The target is a Nif11 family protein from Burkholderiaceae. Its binding site is largely helical, with several arginines set among glutamates and hydrophobic side chains.

Target sequence: MTEKRKGGPLSNLAAMLGDNPEFRRMVAVRTGRPCETADDARACILERCGITSRADIDHVPEAEAEFHAAFRLPWMRWQREARR

The binder is an antibody Fv, starting from these VH and VL sequences: VH: EVQLVESGGGLVQPGGSLRLSCAASGFTLSDFDMNWVRQAPGKGLEWVGEIYDKEDGYTTHYAESVKGRFTISRDDSKNSLYLQMNSLKTEDTAVYYCARWSDDYKYLLNKEYYMDPWGQGTTVTVSS VL: DIVMTQTPLSLSVTPGQPASISCKSSQSLSDQAGYALLNWVLQKPGQSPQRLIYEGTNRLSGVPDRFSGSGSGTDFTLKISRVEAEDVGVYYCMQTLDDSTFGQGTKLEIK

The predicted pose of the binder on its target:
């Protein structure tokens, strides 16, 4: 059964990060797999969070936790380290 | 039970060196970022530095006041964290805490990992 | 370095009365996702510090709901709705957006 739910702040962030080439570079380095396009980033996020839609990030607690652990916080750290 | 226990504090002369240890039990140290925080007598808390977890390559960062003089390391086989302090100054006199805190929702939302352990502290006195 | 400025530096409160502590940062503590990397830490007399609040507003497990955090950007507040004797100690704001820094601390006493 496919649930269509309205996205929220985290699904919007996931889309924004997927459009960012530097975020995609971080994903490629950390996963060891190519991440060349926004669709690649979306697929990686969906797979890692165990979900079929980015909107689920805002509605499934386990997906939210995994998004923070695998993408949001590593991205913040990546940017901090790049400034050094 | 999750515990951090600092040791190695003592009295040392200016210009001297001292190595602090932090023994972790009840969790795998390499899974977490770790921090050193100090508190001079009668003063507030001051962050000393951090070391990232294994996944993030054990990268270290230091407060400007200690950069170049202090080195954080870890020995995962002993589940222990270290602070090597060189070229000590009287201003380094403080109680030194090791602490584990995480901004990672994987841990913050998990009731088993929700607590932030801090050690009891070990006292370093730098005096002539 | 991000400078954290607390006010007041000392509070004396009658039991049952509210308390409010302000923390201002020298730059925004919001990450690119809009989450404020601001924490509140309590050090009770004779004890090691402990974190009470993460991301500006969220209580850690076991922290009583009389503690609430608010604010965003550079201005943050910790409120205690009804102060109890066990709440005495020194409260610090701490940012974790960059190399961590603490405010000066606010000593809470019961009068």
């Amino acid at each position: 059964m496919t649930e269509k739910r309205k996205g929220g702040p985290l699904s919007n962030l996931a889309a924004m990060l997927g459009d960012n080439p530097e975020f995609r570079r971080m994903v490629a380095v950390r996963t060891g797999r190519p991440c060349e396009t926004a669709d690649d980033a979306r697929a990686c996020i969906l797979e890692r969070c165990g979900i079929t839609s980015r909107a689920d990030i805002d509605h499934v607690p386990e997906a939210e936790a995994e998004f923070h652990a695998a993408f949001r916080l590593p991205w913040m750290r990546w940017q901090r380290e790049a400034r050094r | 039970e999750v515990q951090l226990v600092e040791s190695g504090g003592g009295l040392v002369q200016p210009g001297g060196s001292l190595r602090l240890s932090c023994a972790a039990s009840g969790f795998t140290l390499s899974d977490f970022d770790m921090n050193w925080v100090r508190q001079a007598p009668g003063k507030g808390l001051e962050w000393v530095g951090e070391i990232y977890d294994k996944e993030d390559g054990y990268t270290t960062h230091y407060a400007e006041s200690v950069k170049g003089r202090f080195t954080i390391s870890r020995d995962d086989s002993k589940n222990s964290l270290y602070l090597q302090m060189n070229s000590l100054k009287t201003e380094d006199t403080a109680v030194y805490y090791c602490a584990r805190w995480s901004d990672d929702y994987k841990y913050l939302l998990n009731k088993e990992y929700y607590m932030d352990p801090w050690g009891q502290g070990t006292t370093v006195t730098v005096s002539s | 370095d991000i400078v954290m400025t607390q006010t007041p530096l000392s509070l004396s409160v009658t039991p049952g009365q509210p308390a409010s502590i302000s923390c201002k940062s020298s730059q925004s503590l919001s990450d690119q996702a809009g989450y404020a990397l601001l924490n509140w830490v309590l050090q009770k007399p004779g004890q090691s510090p402990q974190r009470l609040i993460y991301e500006g507003t969220n209580r850690l497990s076991g922290v009583p709901d009389r503690f609430s955090g608010s604010g965003s950007g550079t201005d943050f507040t910790l409120k205690i709705s009804r102060v109890e004797a066990e709440d005495v100690g020194v409260y610090y704001c701490m940012q974790t957006l960059d190399d961590s820094t603490f405010g000066q601390g606010t000593k809470l006493e019961i009068k």

All structures and binding outcomes here are computed predictions, not measurements. Numbering runs sequentially along each chain rather than following an antibody scheme. Binder residues are marked VH or VL, and unmarked residues belong to the target.

## Variant 1: VH L109Y, VL L37P

With VH L109Y and VL L37P included, the binder is predicted to outbind the starting design. VH position 109, in CDR-H3, has no stable contact before or after, and VL Pro37, in CDR-L1, rests against Met76 as the leucine did. VH Tyr105 gains contact with Leu73, perhaps through a loop adjustment. Both replacements carry forward into the current lead.

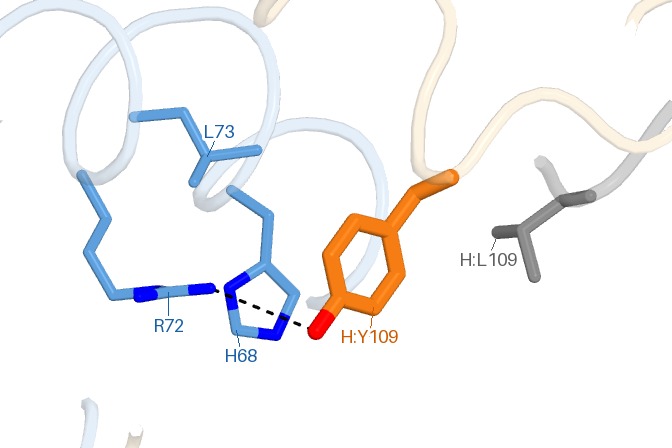
VH L109Y with His68, Arg72 and Leu73, the old binder overlaid on the new pose (old side chain gray, new orange, target blue). Each close-up shows one of several predicted models, with close polar atoms joined by dashes; the text counts only contacts that most of the models share.

## Variant 2: VH Y52Q, VL Q32L

My prediction is that VH Y52Q with VL Q32L greatly weakens binding. VH Tyr52, in CDR-H2, lies against Arg77 and Glu81 and hydrogen-bonds to Arg80 and Glu81. Glutamine, lacking the broad ring, loses the Glu81 packing and the Arg80 bond. VL Leu32 keeps the contact with Met16 but gives up Leu13, so either replacement could contribute.

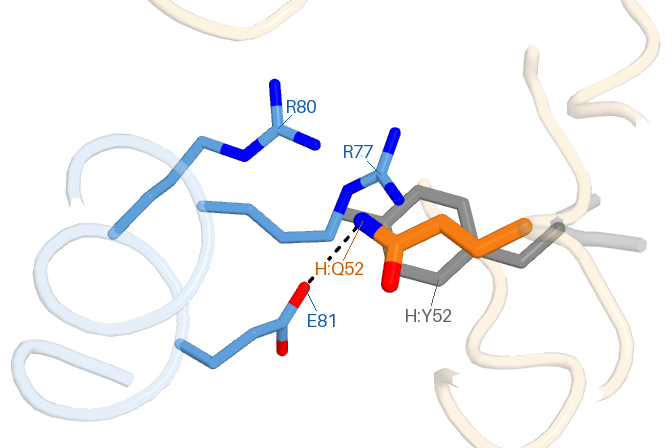
VH Y52Q with Arg77, Arg80 and Glu81.

## Variant 3: VH D33S, VL D98G

According to the prediction, the variant with VH D33S and VL D98G binds worse than the current lead. VH Asp33, in CDR-H1, loses its salt bridge to Arg77. In CDR-L3, the bridges from VL Asp98 to Arg80 and Arg84 give way to a backbone hydrogen bond with Arg80. Removing acids from this basic patch is the likely cost.

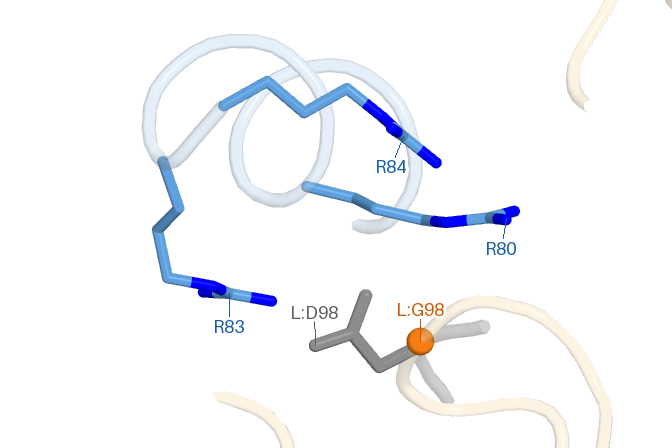
VL D98G with Arg80, Arg83 and Arg84.

## Variant 4: VH K106Y, VL L97D

As long as it includes VH K106Y and VL L97D, the binder is expected to outbind the current lead. VH Tyr106 reaches Ala69, whereas the lysine had no lasting partner. VL Leu97 only grazed Met76 and Arg80, but aspartate engages Arg83 through a salt bridge and a backbone hydrogen bond. Together these gains apparently outweigh losing the bridges from VH Glu50 to Arg80 and VL Asp31 to Arg72. Both replacements are kept.

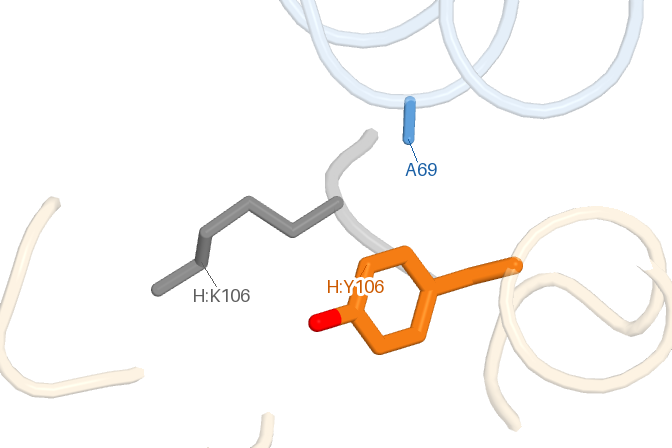
VH K106Y with Ala69, the old binder overlaid on the new pose.

## Variant 5: VH D33N

I expect VH D33N to weaken binding sharply. Asparagine is about the size of aspartate but neutral, and the salt bridge to Arg77 dwindles to a glancing contact. Because this replacement comes alone, it strongly suggests that the charge matters.

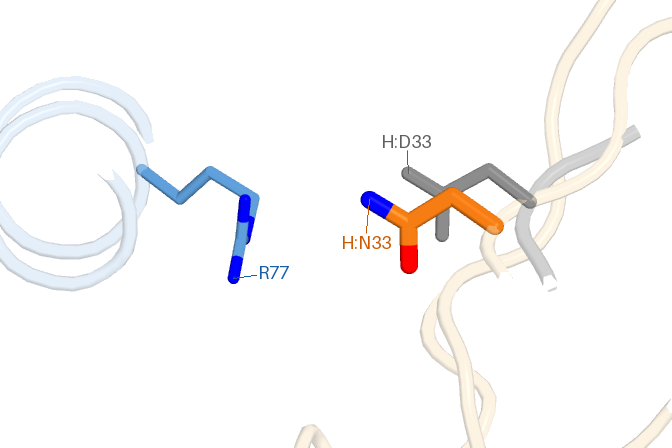
VH D33N beside Arg77.

## Variant 6: VH Y109L, VL P37L

In the prediction, reverting to leucines with VH Y109L and VL P37L gives much poorer binding than the current lead. VH Tyr109 by now touches Glu62 and Ala65, while leucine reaches only Ala65. VL position 37 meets Met76 either way, but VL Gln32 loses Arg72 and Met76, and VL Ala33 loses Pro9. Proline may help shape CDR-L1, though the paired change cannot establish that.

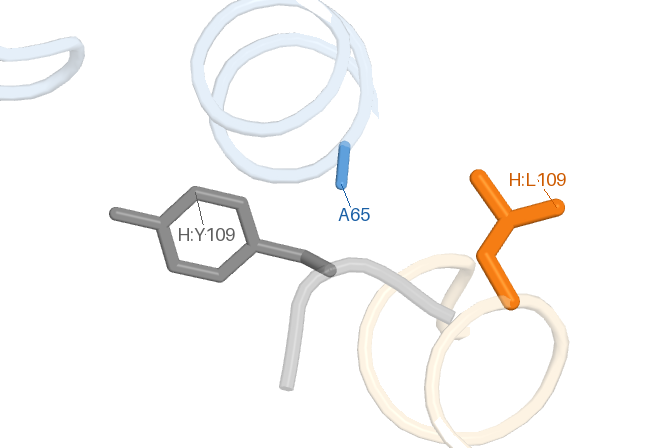
VH Y109L with Ala65, the old binder overlaid on the new pose.

## Variant 7: VH D103E, VL Q32E

With VH D103E and VL Q32E in place, the binder is predicted to underperform the current lead. The longer acid at VH position 103 trades contact with Leu73 for a salt bridge to Arg80. VL position 32 leaves Arg72 and Met76 for Met16, and VH Glu55 and VH Asp56 lose their bridges to Arg30. A new charge pair need not repay the contacts lost around it.

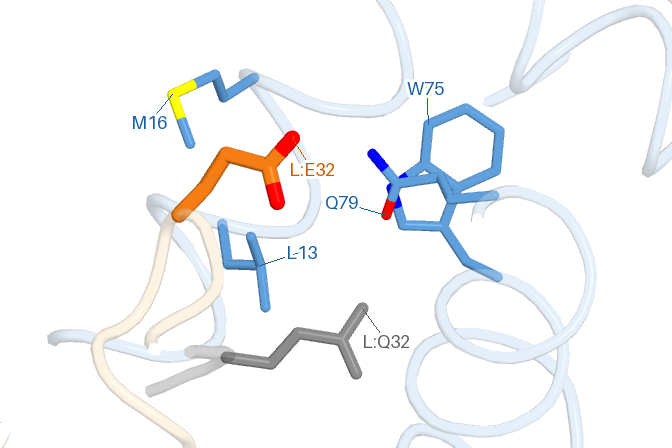
VL Q32E with Leu13, Met16, Trp75 and Gln79, the old binder overlaid on the new pose.

## Variant 8: VH Y52A, VL E55D

My prediction is that VH Y52A with VL E55D weakens binding severely. VL Asp55, in CDR-L2, preserves the salt bridge to Arg72, whereas the small VH Ala52 keeps none of the tyrosine's contacts. The missing ring and hydroxyl are therefore the likelier cause.

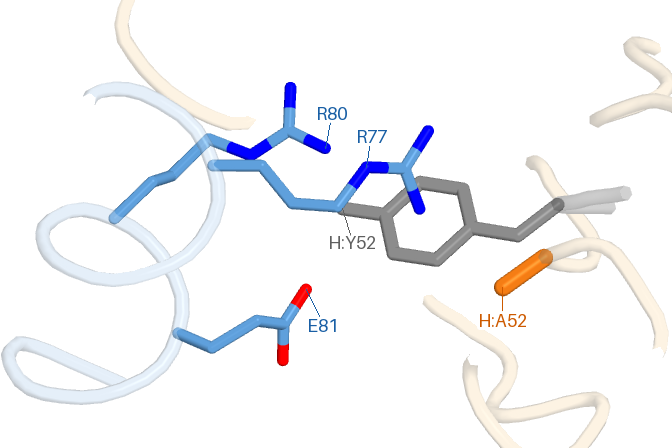
VH Y52A with Arg77, Arg80 and Glu81.

## Variant 9: VH K111D, VL D98S

As modelled, the variant with VH K111D and VL D98S binds about as well as the current lead. VH position 111 has no consistent partner either way. VL Ser98 exchanges the Arg84 salt bridge for a backbone hydrogen bond to Arg80, while VH Glu50 regains its bridge to Arg80. These changes may offset each other, and neither replacement is kept.

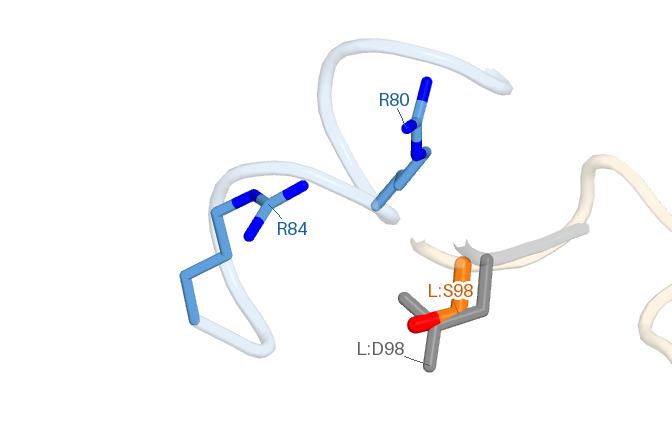
VL D98S with Arg80 and Arg84.

## Variant 10: VH Y109H

With VH Y109H included, the binder is expected to track the current lead closely. Histidine gives up the contacts with Glu62 and Ala65, and the Arg30 bridges disappear too. New contacts from VH Tyr52 to Arg84 and VH Tyr105 to Ala69 may compensate, or the lost ones may matter little. The tyrosine stays.

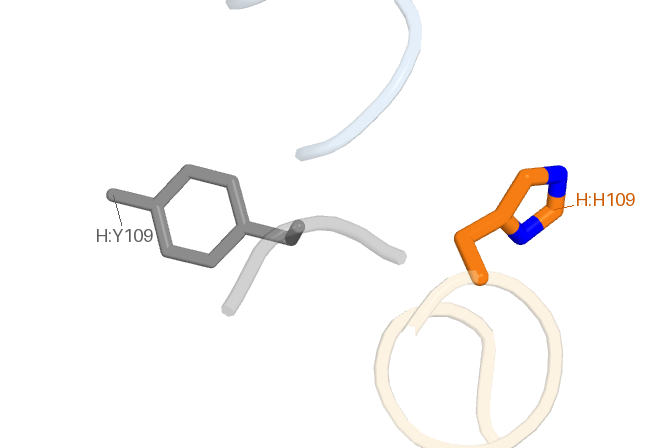
VH Y109H, the old binder overlaid on the new pose, with no target residue near enough to draw.

## Variant 11: VH Y52R

I expect VH Y52R to weaken binding greatly. Arginine still lies against Arg77, but it loses the tyrosine's hydrogen bonds and brings positive charge close to Arg77, Arg80 and Arg84. Repulsion probably compounds the loss of the ring.

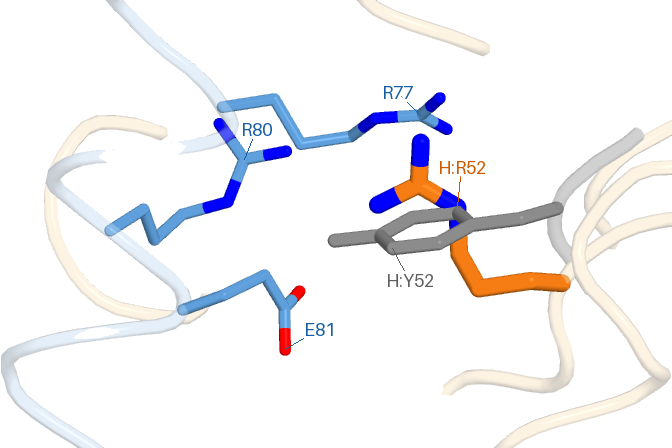
VH Y52R with Arg77, Arg80 and Glu81.

## Variant 12: VL D97W

According to the prediction, the VL D97W variant binds worse than the current lead. Tryptophan keeps the backbone hydrogen bond to Arg83 and leans on that residue, but cannot form the salt bridge. CDR-L1 also loses packing against Pro9, Arg72 and Met76. A small acid seems to suit this position better than bulk.

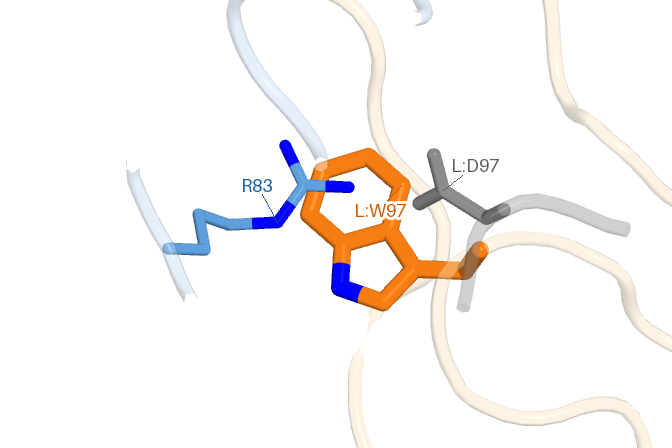
VL D97W beside Arg83.

## Variant 13: VH Y52Q, VL Y35Q

As long as it carries VH Y52Q and VL Y35Q, the binder is predicted to fall far short of the current lead. VH Gln52 retains only a hydrogen bond to Glu81. VL Tyr35 spans Leu10, His68 and Arg72, while glutamine reaches only Arg72. Both replacements remove aromatic surface, and their costs cannot be separated here.

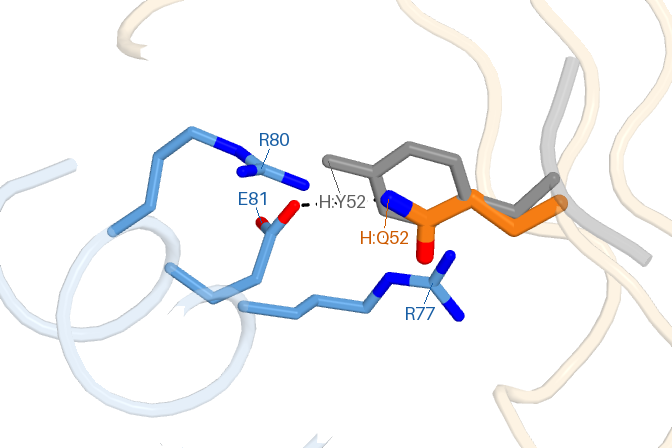
VH Y52Q with Arg77, Arg80 and Glu81.

## Variant 14: VH D33Q, VH Y52H

My prediction is that VH D33Q with VH Y52H weakens binding. VH Gln33 loses the Arg77 bridge and merely brushes Arg80. VH His52 rests against Glu81 without the tyrosine's hydrogen bonds. Neither position now holds Arg77, which plausibly explains the decline.

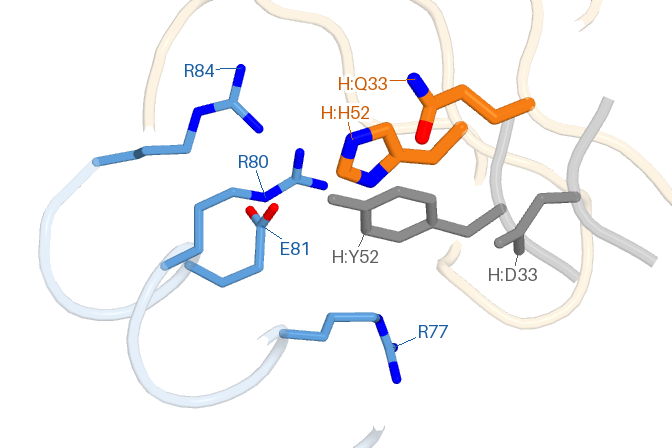
VH Y52H and VH D33Q with Arg77, Arg80, Glu81 and Arg84.

## Variant 15: VL Q32E

As computed, the variant with VL Q32E alone binds worse than the current lead. Glutamate hydrogen-bonds to Trp75 and Gln79 but abandons the glutamine's packing against Arg72 and Met76, and VL Ala33 loses Pro9. The same packing disappears in variant 7, suggesting that a charge here unsettles CDR-L1.

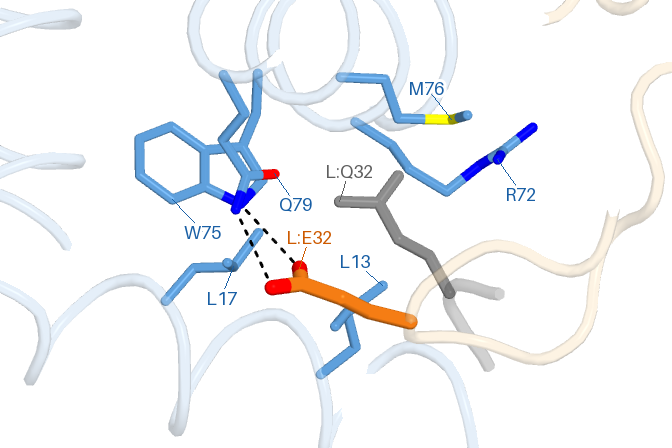
VL Q32E with Leu13, Leu17, Arg72, Trp75, Met76 and Gln79.

## Variant 16: VH S102D

With VH S102D included, the binder is predicted to outbind the current lead. Neither serine nor aspartate at this CDR-H3 position makes a persistent target contact, so direct contacts do not explain the gain. Longer-range attraction to the arginines or a changed loop shape may contribute. The replacement is kept.

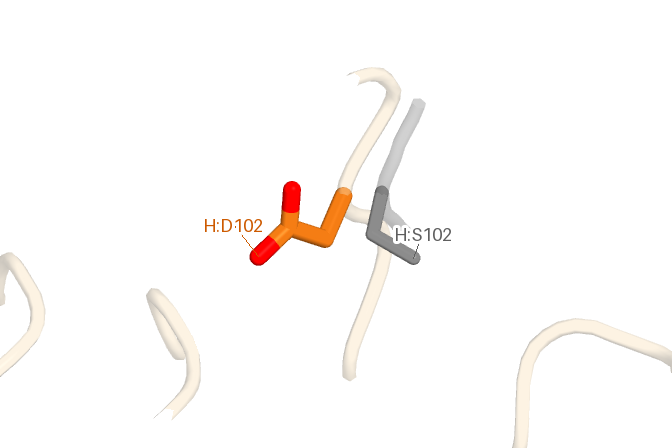
VH S102D, with no target residue near enough to draw.

## What this target wants

The best design is variant 16, which combines VH S102D, VH K106Y, VH L109Y, VL L37P and VL L97D. It is predicted to bind far better than the starting design, and its interface is modelled with confidence.

Final sequences: VH: EVQLVESGGGLVQPGGSLRLSCAASGFTLSDFDMNWVRQAPGKGLEWVGEIYDKEDGYTTHYAESVKGRFTISRDDSKNSLYLQMNSLKTEDTAVYYCARWDDDYYYLYNKEYYMDPWGQGTTVTVSS VL: DIVMTQTPLSLSVTPGQPASISCKSSQSLSDQAGYAPLNWVLQKPGQSPQRLIYEGTNRLSGVPDRFSGSGSGTDFTLKISRVEAEDVGVYYCMQTDDDSTFGQGTKLEIK

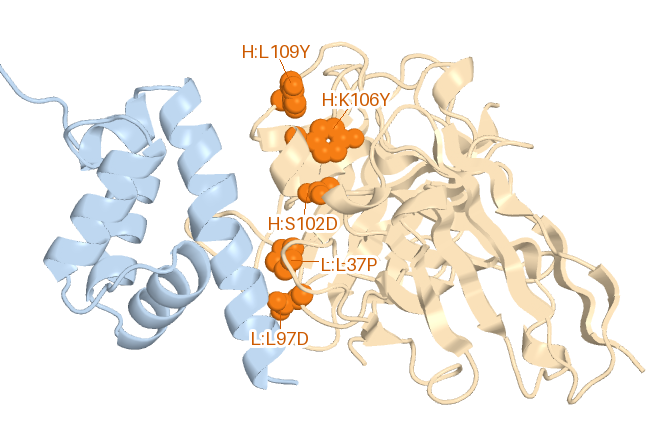
The final complex, with the target pale blue, the binder pale orange and side chains that differ from the start as orange spheres.

The predictions favor acids placed to meet particular arginines. The clearest case is VH Asp33 opposite Arg77. Aspartate is also preferred at VL position 97 beside Arg83, although only its backbone bond persists in the final model. VL Glu55 pairs with Arg72, and VL Asp98 and VL Asp99 with Arg84.

They also favor tyrosine at VH position 52, against Arg77 and Glu81, since every variant replacing it fares worse. In CDR-L1 they favor neutral side chains that fit closely: VL Gln32, VL Ala33, VL Tyr35 and VL Pro37 cover the patch around Leu10, Leu13, Arg72 and Met76. CDR-H3 appears more adaptable, finally meeting the surface from Glu66 to Leu73 through VH Asp104, VH Tyr107 and VH Leu108.

The predictions argue against neutralizing VH Asp33, placing positive charge among the arginines, putting bulk at VL position 97, or adding an acid where it disrupts packing, as at VL position 32.